Student: The surface this minibinder is to cover lies on a bacterial translational inhibitor protein. What is that surface like? Here are the sequences.

Target: MTKKLFRRFPAALFFLATLAVAAPDDGMASSTAKRAPVFTPSVLPYPFSSAVQVGDILYLSGDIGVDASGRALVPGGIVAETRTMFDRIGATLQRHGLDFDDLFKCTVMLADMSEWPAFNAIYAEYFEAGSYPTRSAMGVAGLALGARVEMECVAWNPQ

Starting binder: MAPPDVTTARLLDMDPYKDSDGNDNVVVILKIKDEDGERYRGTVIFRLEDGEWKIIEDSYREI

Tutor: It is mostly helical. One stretch of the target carries V79 and R83, another runs from S114 to E125, and loop residues such as F127, E128 and R148 complete the patch. Nothing here has been measured: the structures and all changes in binding come from computation. Each round is compared with the parent, meaning the best design so far.

Student: Round one makes the substitution D58I in the binder's fourth strand. What does the aspartate touch, and what happens?

Tutor: The starting design has no reliable placement on the target, so D58 has no partners we can name. Predicted binding is about the same with isoleucine. The placement stays uncertain, and the start remains the parent.

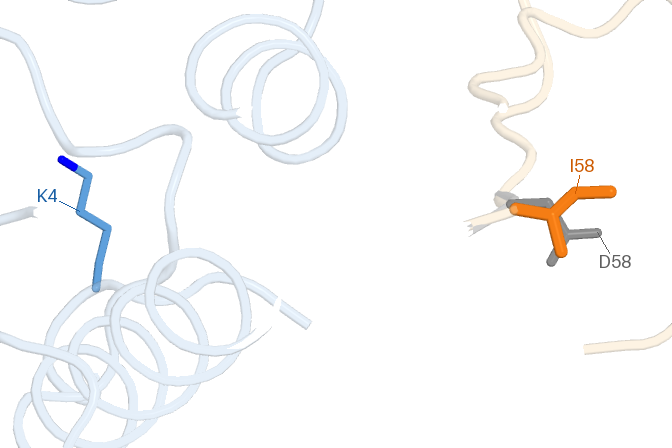
Binder substitution D58I, with the old side chain in gray, the new one in orange and target residue K4 in blue. These views use one predicted model apiece and draw its polar contacts as dashes; only those that persist from model to model count as bonds in the text.

Student: What about its neighbour, with E57Q?

Tutor: The contacts of E57 are equally uncertain at this stage. Predicted binding is weaker, so glutamate stays. Glutamine keeps roughly the same shape without the charge, which hints that the charge is useful, but there is no dependable structure to show why.

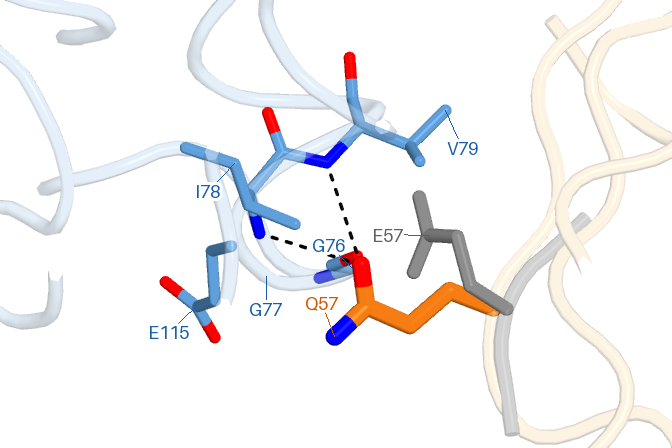
E57Q, with the old binder overlaid on the new pose, beside target G76, G77, I78, V79 and E115.

Student: How does Y17M, in the first strand, fare?

Tutor: Y17 cannot be assigned a partner in this parent. Methionine gives weaker predicted binding and is dropped. An aromatic ring is lost, but with neither design settled on the target, contacts cannot explain the result.

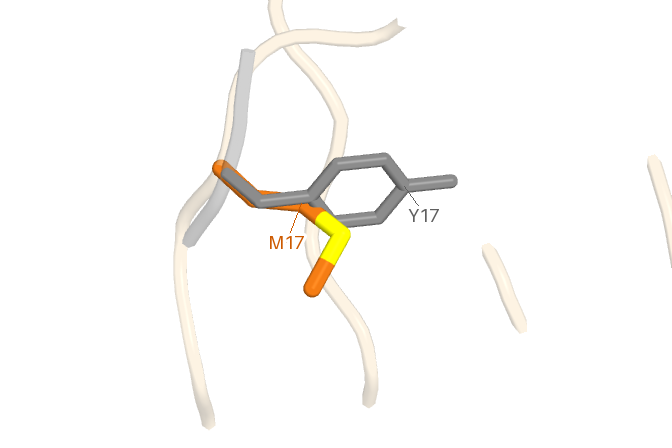
Y17M, with the old binder overlaid on the new pose and no target residue near enough to draw.

Student: And A2M, in the loop at the start of the binder?

Tutor: What A2 touches is unknown. Predicted binding is essentially unchanged, and the parent stands. The longer methionine finds no consistent contact with the target.

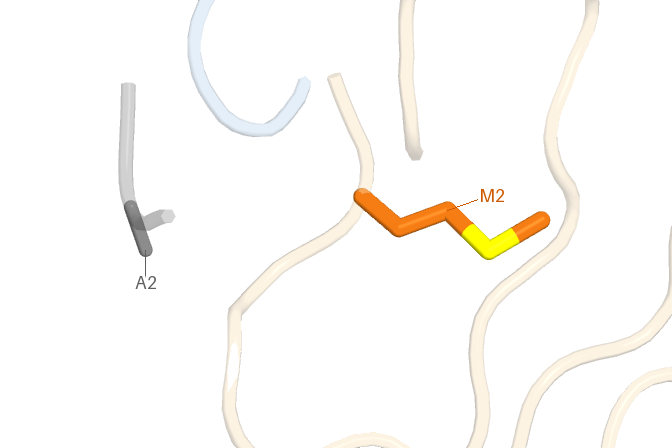
A2M, with the old binder superimposed on the new pose and no target residue within drawing range.

Student: Round five returns to the fourth strand with D58E. What follows?

Tutor: D58 still has no defined partner. Predicted binding holds level, so aspartate is retained. Lengthening the acid by one carbon leaves the binder's position as uncertain as isoleucine does.

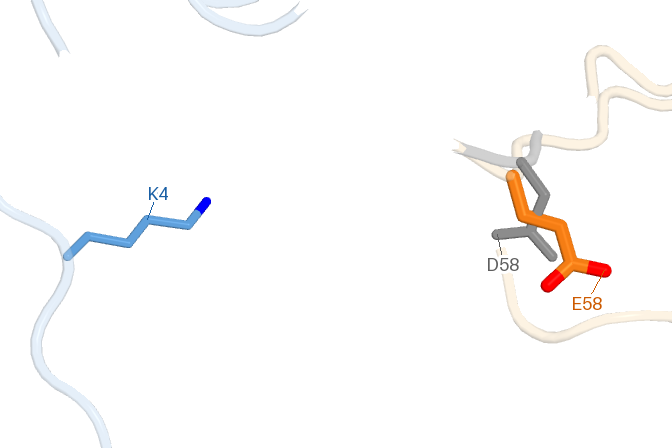
Binder substitution D58E, shown with target K4.

Student: What do K18T and S20W do together?

Tutor: K18 is in the binder's first strand and S20 in a loop, neither with contacts we can trust. The pair weakens predicted binding and is set aside. No clear pose emerges, and the effect cannot be assigned to either substitution alone.

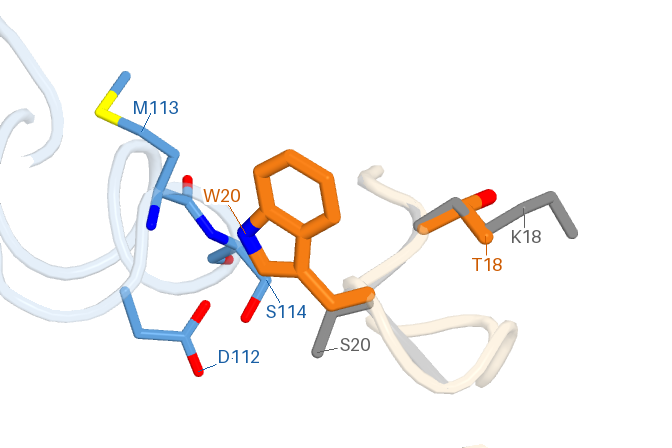
K18T and S20W, with the old binder overlaid on the new pose, near target D112, M113 and S114.

Student: What happens with M1W, at the binder's tip?

Tutor: This loop methionine has no established contacts. There is no appreciable shift in predicted binding, and the parent is kept. Despite its large ring, tryptophan makes no lasting contact with the target.

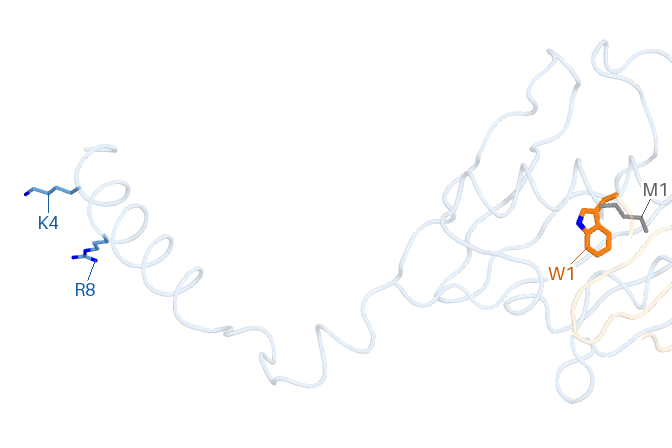
Binder substitution M1W, shown with target K4 and R8.

Student: And M1Q at the same position?

Tutor: It replaces the same unplaced methionine. Predicted binding again stays about where it is, and the pose is unresolved. Neither an aromatic nor a polar replacement matters much, suggesting that this position contributes little in this parent. M1 stays.

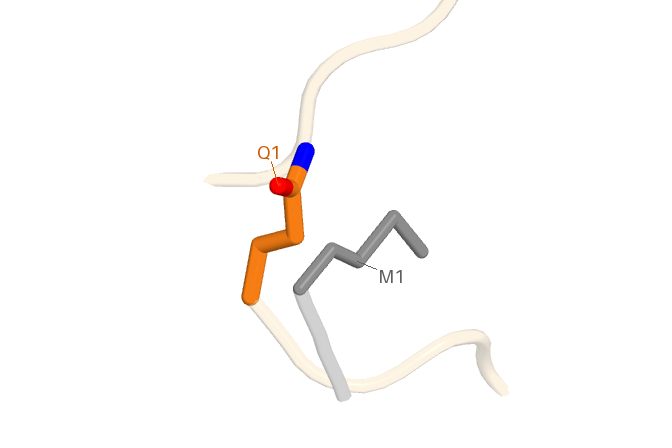
M1Q, with the old binder overlaid on the new pose and no target residue close enough to show.

Student: Round nine pairs V27G in the second strand with T43I in the third. What is the result?

Tutor: Neither original residue has an identifiable partner yet. Predicted binding comes out weaker, and both are retained. Glycine often destabilizes a strand, which could contribute, but the substitutions come together and the variant has no trustworthy pose.

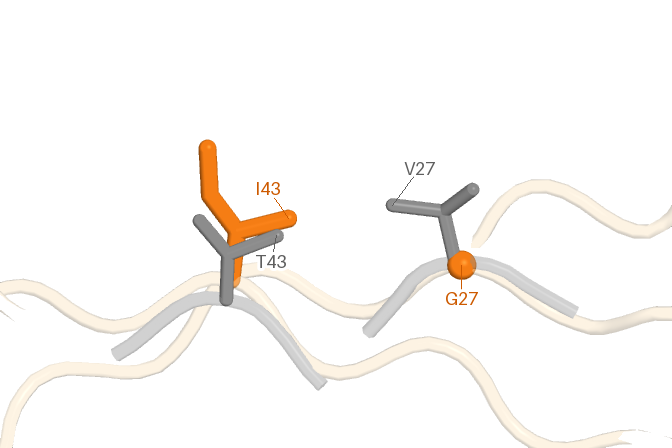
V27G and T43I, with the old binder superimposed on the new pose and no target residue near enough to draw.

Student: What about D15Q, in the first strand?

Tutor: Like the rest of the starting binder, D15 has no reliable contacts. Predicted binding is stronger, and this variant becomes the parent. The binder now has a credible placement, with Q15 resting against target P117. Proline offers a nonpolar ring and nothing to balance a charge, so a longer, neutral side chain plausibly suits it better than aspartate.

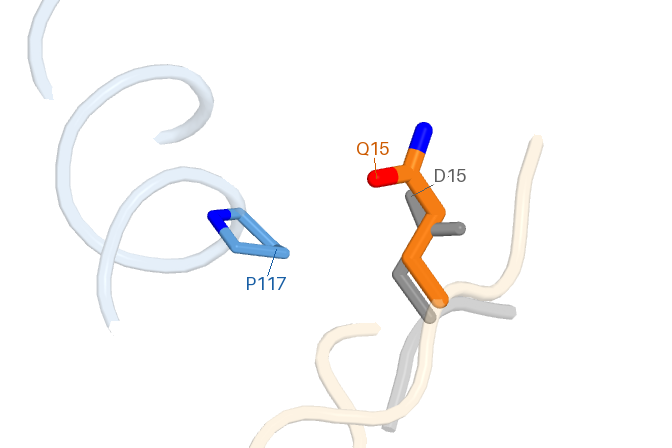
Binder substitution D15Q, shown with target P117.

Student: From that parent, what does Q15F do?

Tutor: Q15 lies against target P117. With phenylalanine, predicted binding is far weaker, so glutamine stays. The binder loses its defined placement. Removing aspartate's charge is apparently not enough: the position may need a flexible, polar side chain where a rigid ring fits poorly.

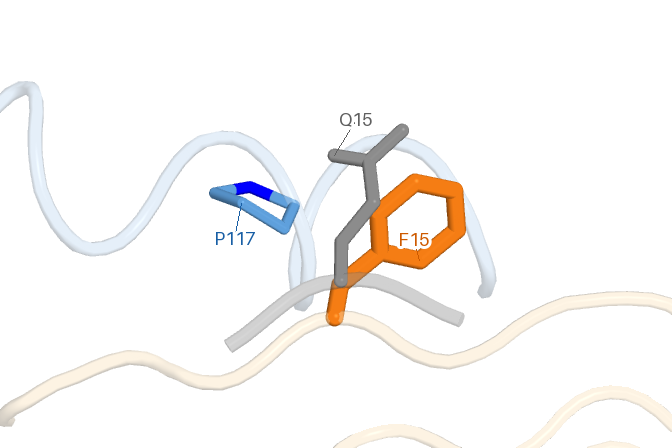
Binder substitution Q15F, shown with target P117.

Student: And V27E, in the second strand?

Tutor: In this parent, V27 also leans on target P117. Predicted binding becomes much weaker, and valine is kept. The variant cannot be placed with confidence. Putting a charge into a nonpolar contact is a likely cause, since glutamate would have to shed water with little in return. The earlier pair containing V27G is consistent with a need for valine's nonpolar bulk, though it does not isolate it.

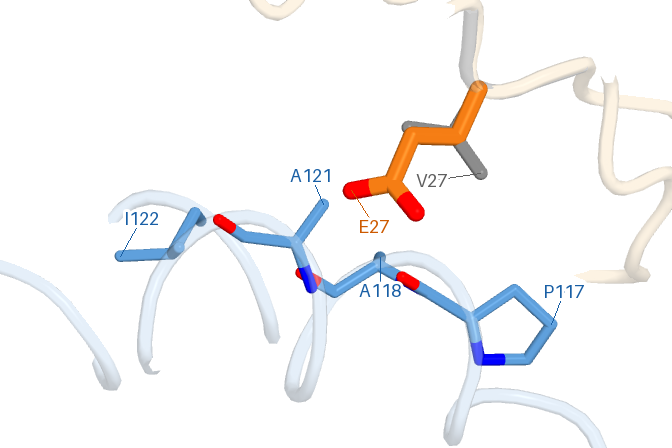
V27E, with the variant overlaid on the earlier design's pose, beside target P117, A118, A121 and I122.

Student: Round thirteen combines E57W and R61K, both in the fourth strand. How do they do?

Tutor: Binder E57 touches target V79 and forms a salt bridge with R83. Binder R61 lies against target E125 and hydrogen-bonds to the backbone of E125 and F127. Together the substitutions strengthen predicted binding, and both carry forward.

W57 gives up the salt bridge but spreads across target V79, R83, I122 and E125, while K61 keeps only the backbone bond to F127. Elsewhere, binder I45 now meets target A118 and I122, and binder S59 trades its hydrogen bond to R83 for contact with E125. Broader packing may outweigh the lost polar bonds, but neither substitution can take the credit alone.

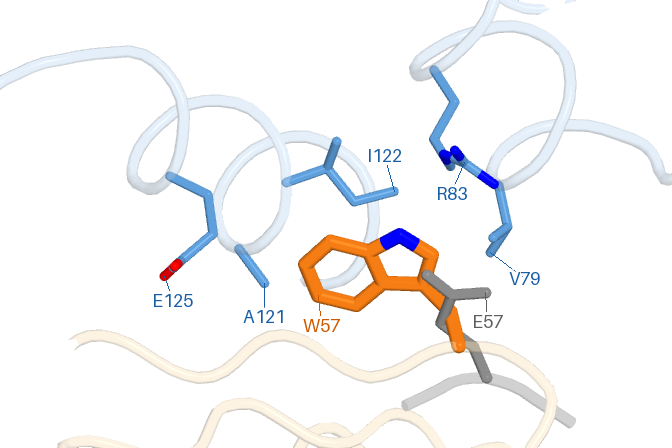
Binder substitution E57W, shown with target V79, R83, A121, I122 and E125.

Student: In the same strand, what about I56Q with K61Q?

Tutor: Binder I56 only grazes target V79, and K61 bonds to the backbone of target F127. Predicted binding is far weaker for this pair, and the parent stands. No dependable pose remains. Losing isoleucine might disturb the binder's own fold, and losing lysine removes a positive charge near target E125 and E128. Either or both could be responsible.

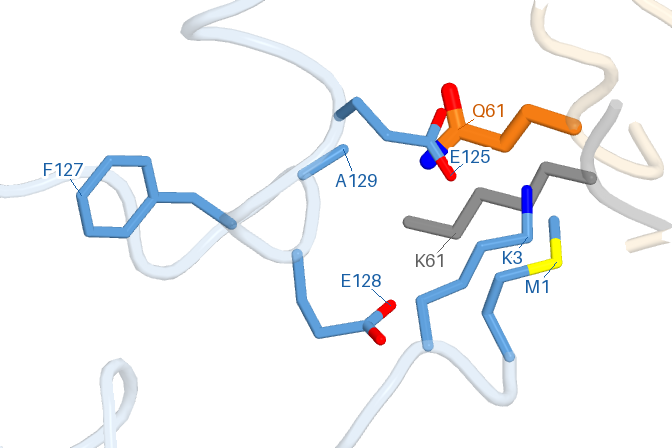
Binder substitution K61Q, shown with target M1, K3, E125, F127, E128 and A129.

Student: What does I45F do in the third strand?

Tutor: I45 sits against target A118 and I122. Phenylalanine makes predicted binding stronger, giving a new parent. F45 keeps both contacts and also reaches V79, so the larger ring probably fills the nonpolar space between the target's helices more completely.

The surroundings adjust too. Binder R41 and K61 gain hydrogen bonds to the backbone of target A121 and E125, respectively. Meanwhile binder W57 loses touch with I122 and E125, and S59 no longer packs against E125.

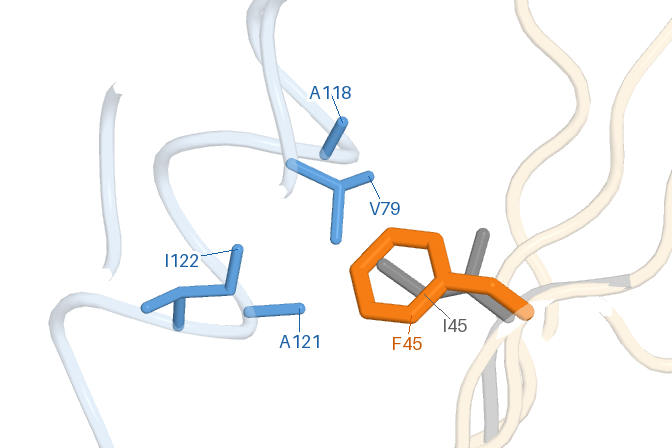
Binder substitution I45F, shown with target V79, A118, A121 and I122.

Student: How does W57D fare in that background?

Tutor: W57 now touches just V79 and R83 on the target. Predicted binding is stronger with aspartate, which is carried forward. D57 retains both contacts and adds a salt bridge to R83. With F45 covering the nonpolar patch, tryptophan's bulk may be worth less than a matching charge. That fits the weaker prediction for E57Q, while the round with E57W suggests that packing can stand in for charge when position 45 is smaller. Aspartate and glutamate are not compared directly.

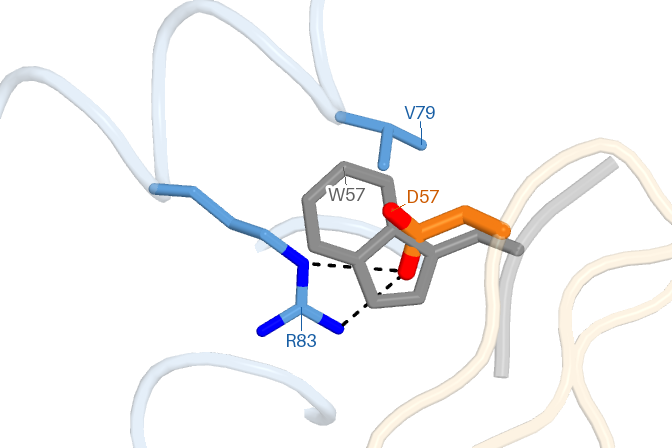
Binder substitution W57D, shown with target V79 and R83.

Student: With D57 in place, what does F45I do?

Tutor: F45 spans target V79, A118 and I122. Returning to isoleucine weakens predicted binding, so phenylalanine stays. I45 reaches only V79, and binder V27 shifts its contact from target A121 to A118. In both backgrounds isoleucine covers only part of what phenylalanine covers, which supports the idea that the ring's reach matters.

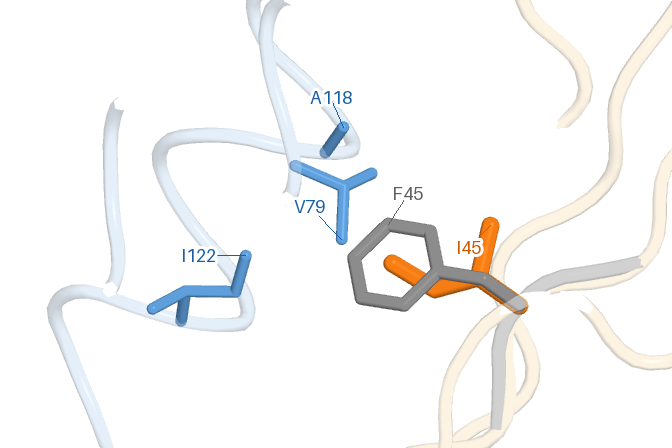
F45I, with the old binder overlaid on the new pose, beside target V79, A118 and I122.

Student: Which design ranks highest overall?

Tutor: The one from round sixteen, which differs from the start by D15Q, I45F, E57D and R61K. Its predicted binding is far stronger than the start's, and its interface is modelled with confidence.

Its sequence is: MAPPDVTTARLLDMQPYKDSDGNDNVVVILKIKDEDGERYRGTVFFRLEDGEWKIIDDSYKEI

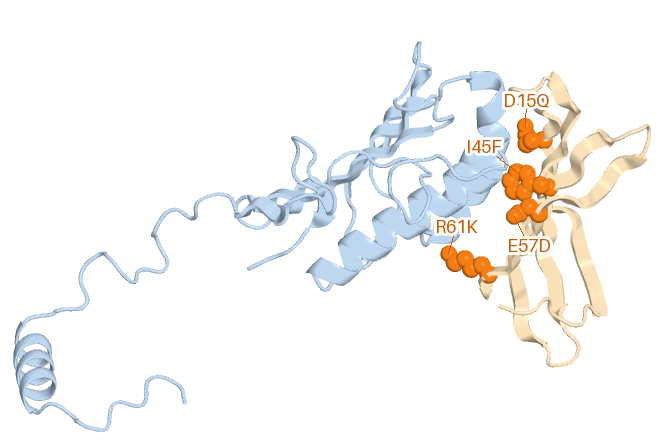
The final complex, with the target in pale blue, the binder in pale orange and side chains that differ from the start as orange spheres.

Student: So what does this target want from a binder?

Tutor: The predictions favor a sheet with a nonpolar centre laid across the target's helices. That means an aromatic ring at binder position 45 to span V79, A118 and I122, valine at 27 against P117 and A121, and a neutral, flexible glutamine at 15 beside P117. Binder Y17 adds packing against P117 and A118.

Around that centre they favor polar partners: an acid at 57 for target R83, at least alongside F45, and lysine at 61, which pairs with target E128 and bonds to the backbone of E125 and F127, although its contribution is never isolated. The final model also has hydrogen bonds from binder T43 and S59 to target E125, from S59 to R83 and from R41 to the A121 backbone. At the other edge, binder K18 bonds to target S114, and S20 to E115 and R148.

The predictions argue against aspartate or phenylalanine at 15, methionine at 17, an acid at 27, isoleucine at 45 and glutamine at 57. They also disfavor K18T with S20W, V27G with T43I, and especially I56Q with K61Q, but those warnings apply only to the pairs.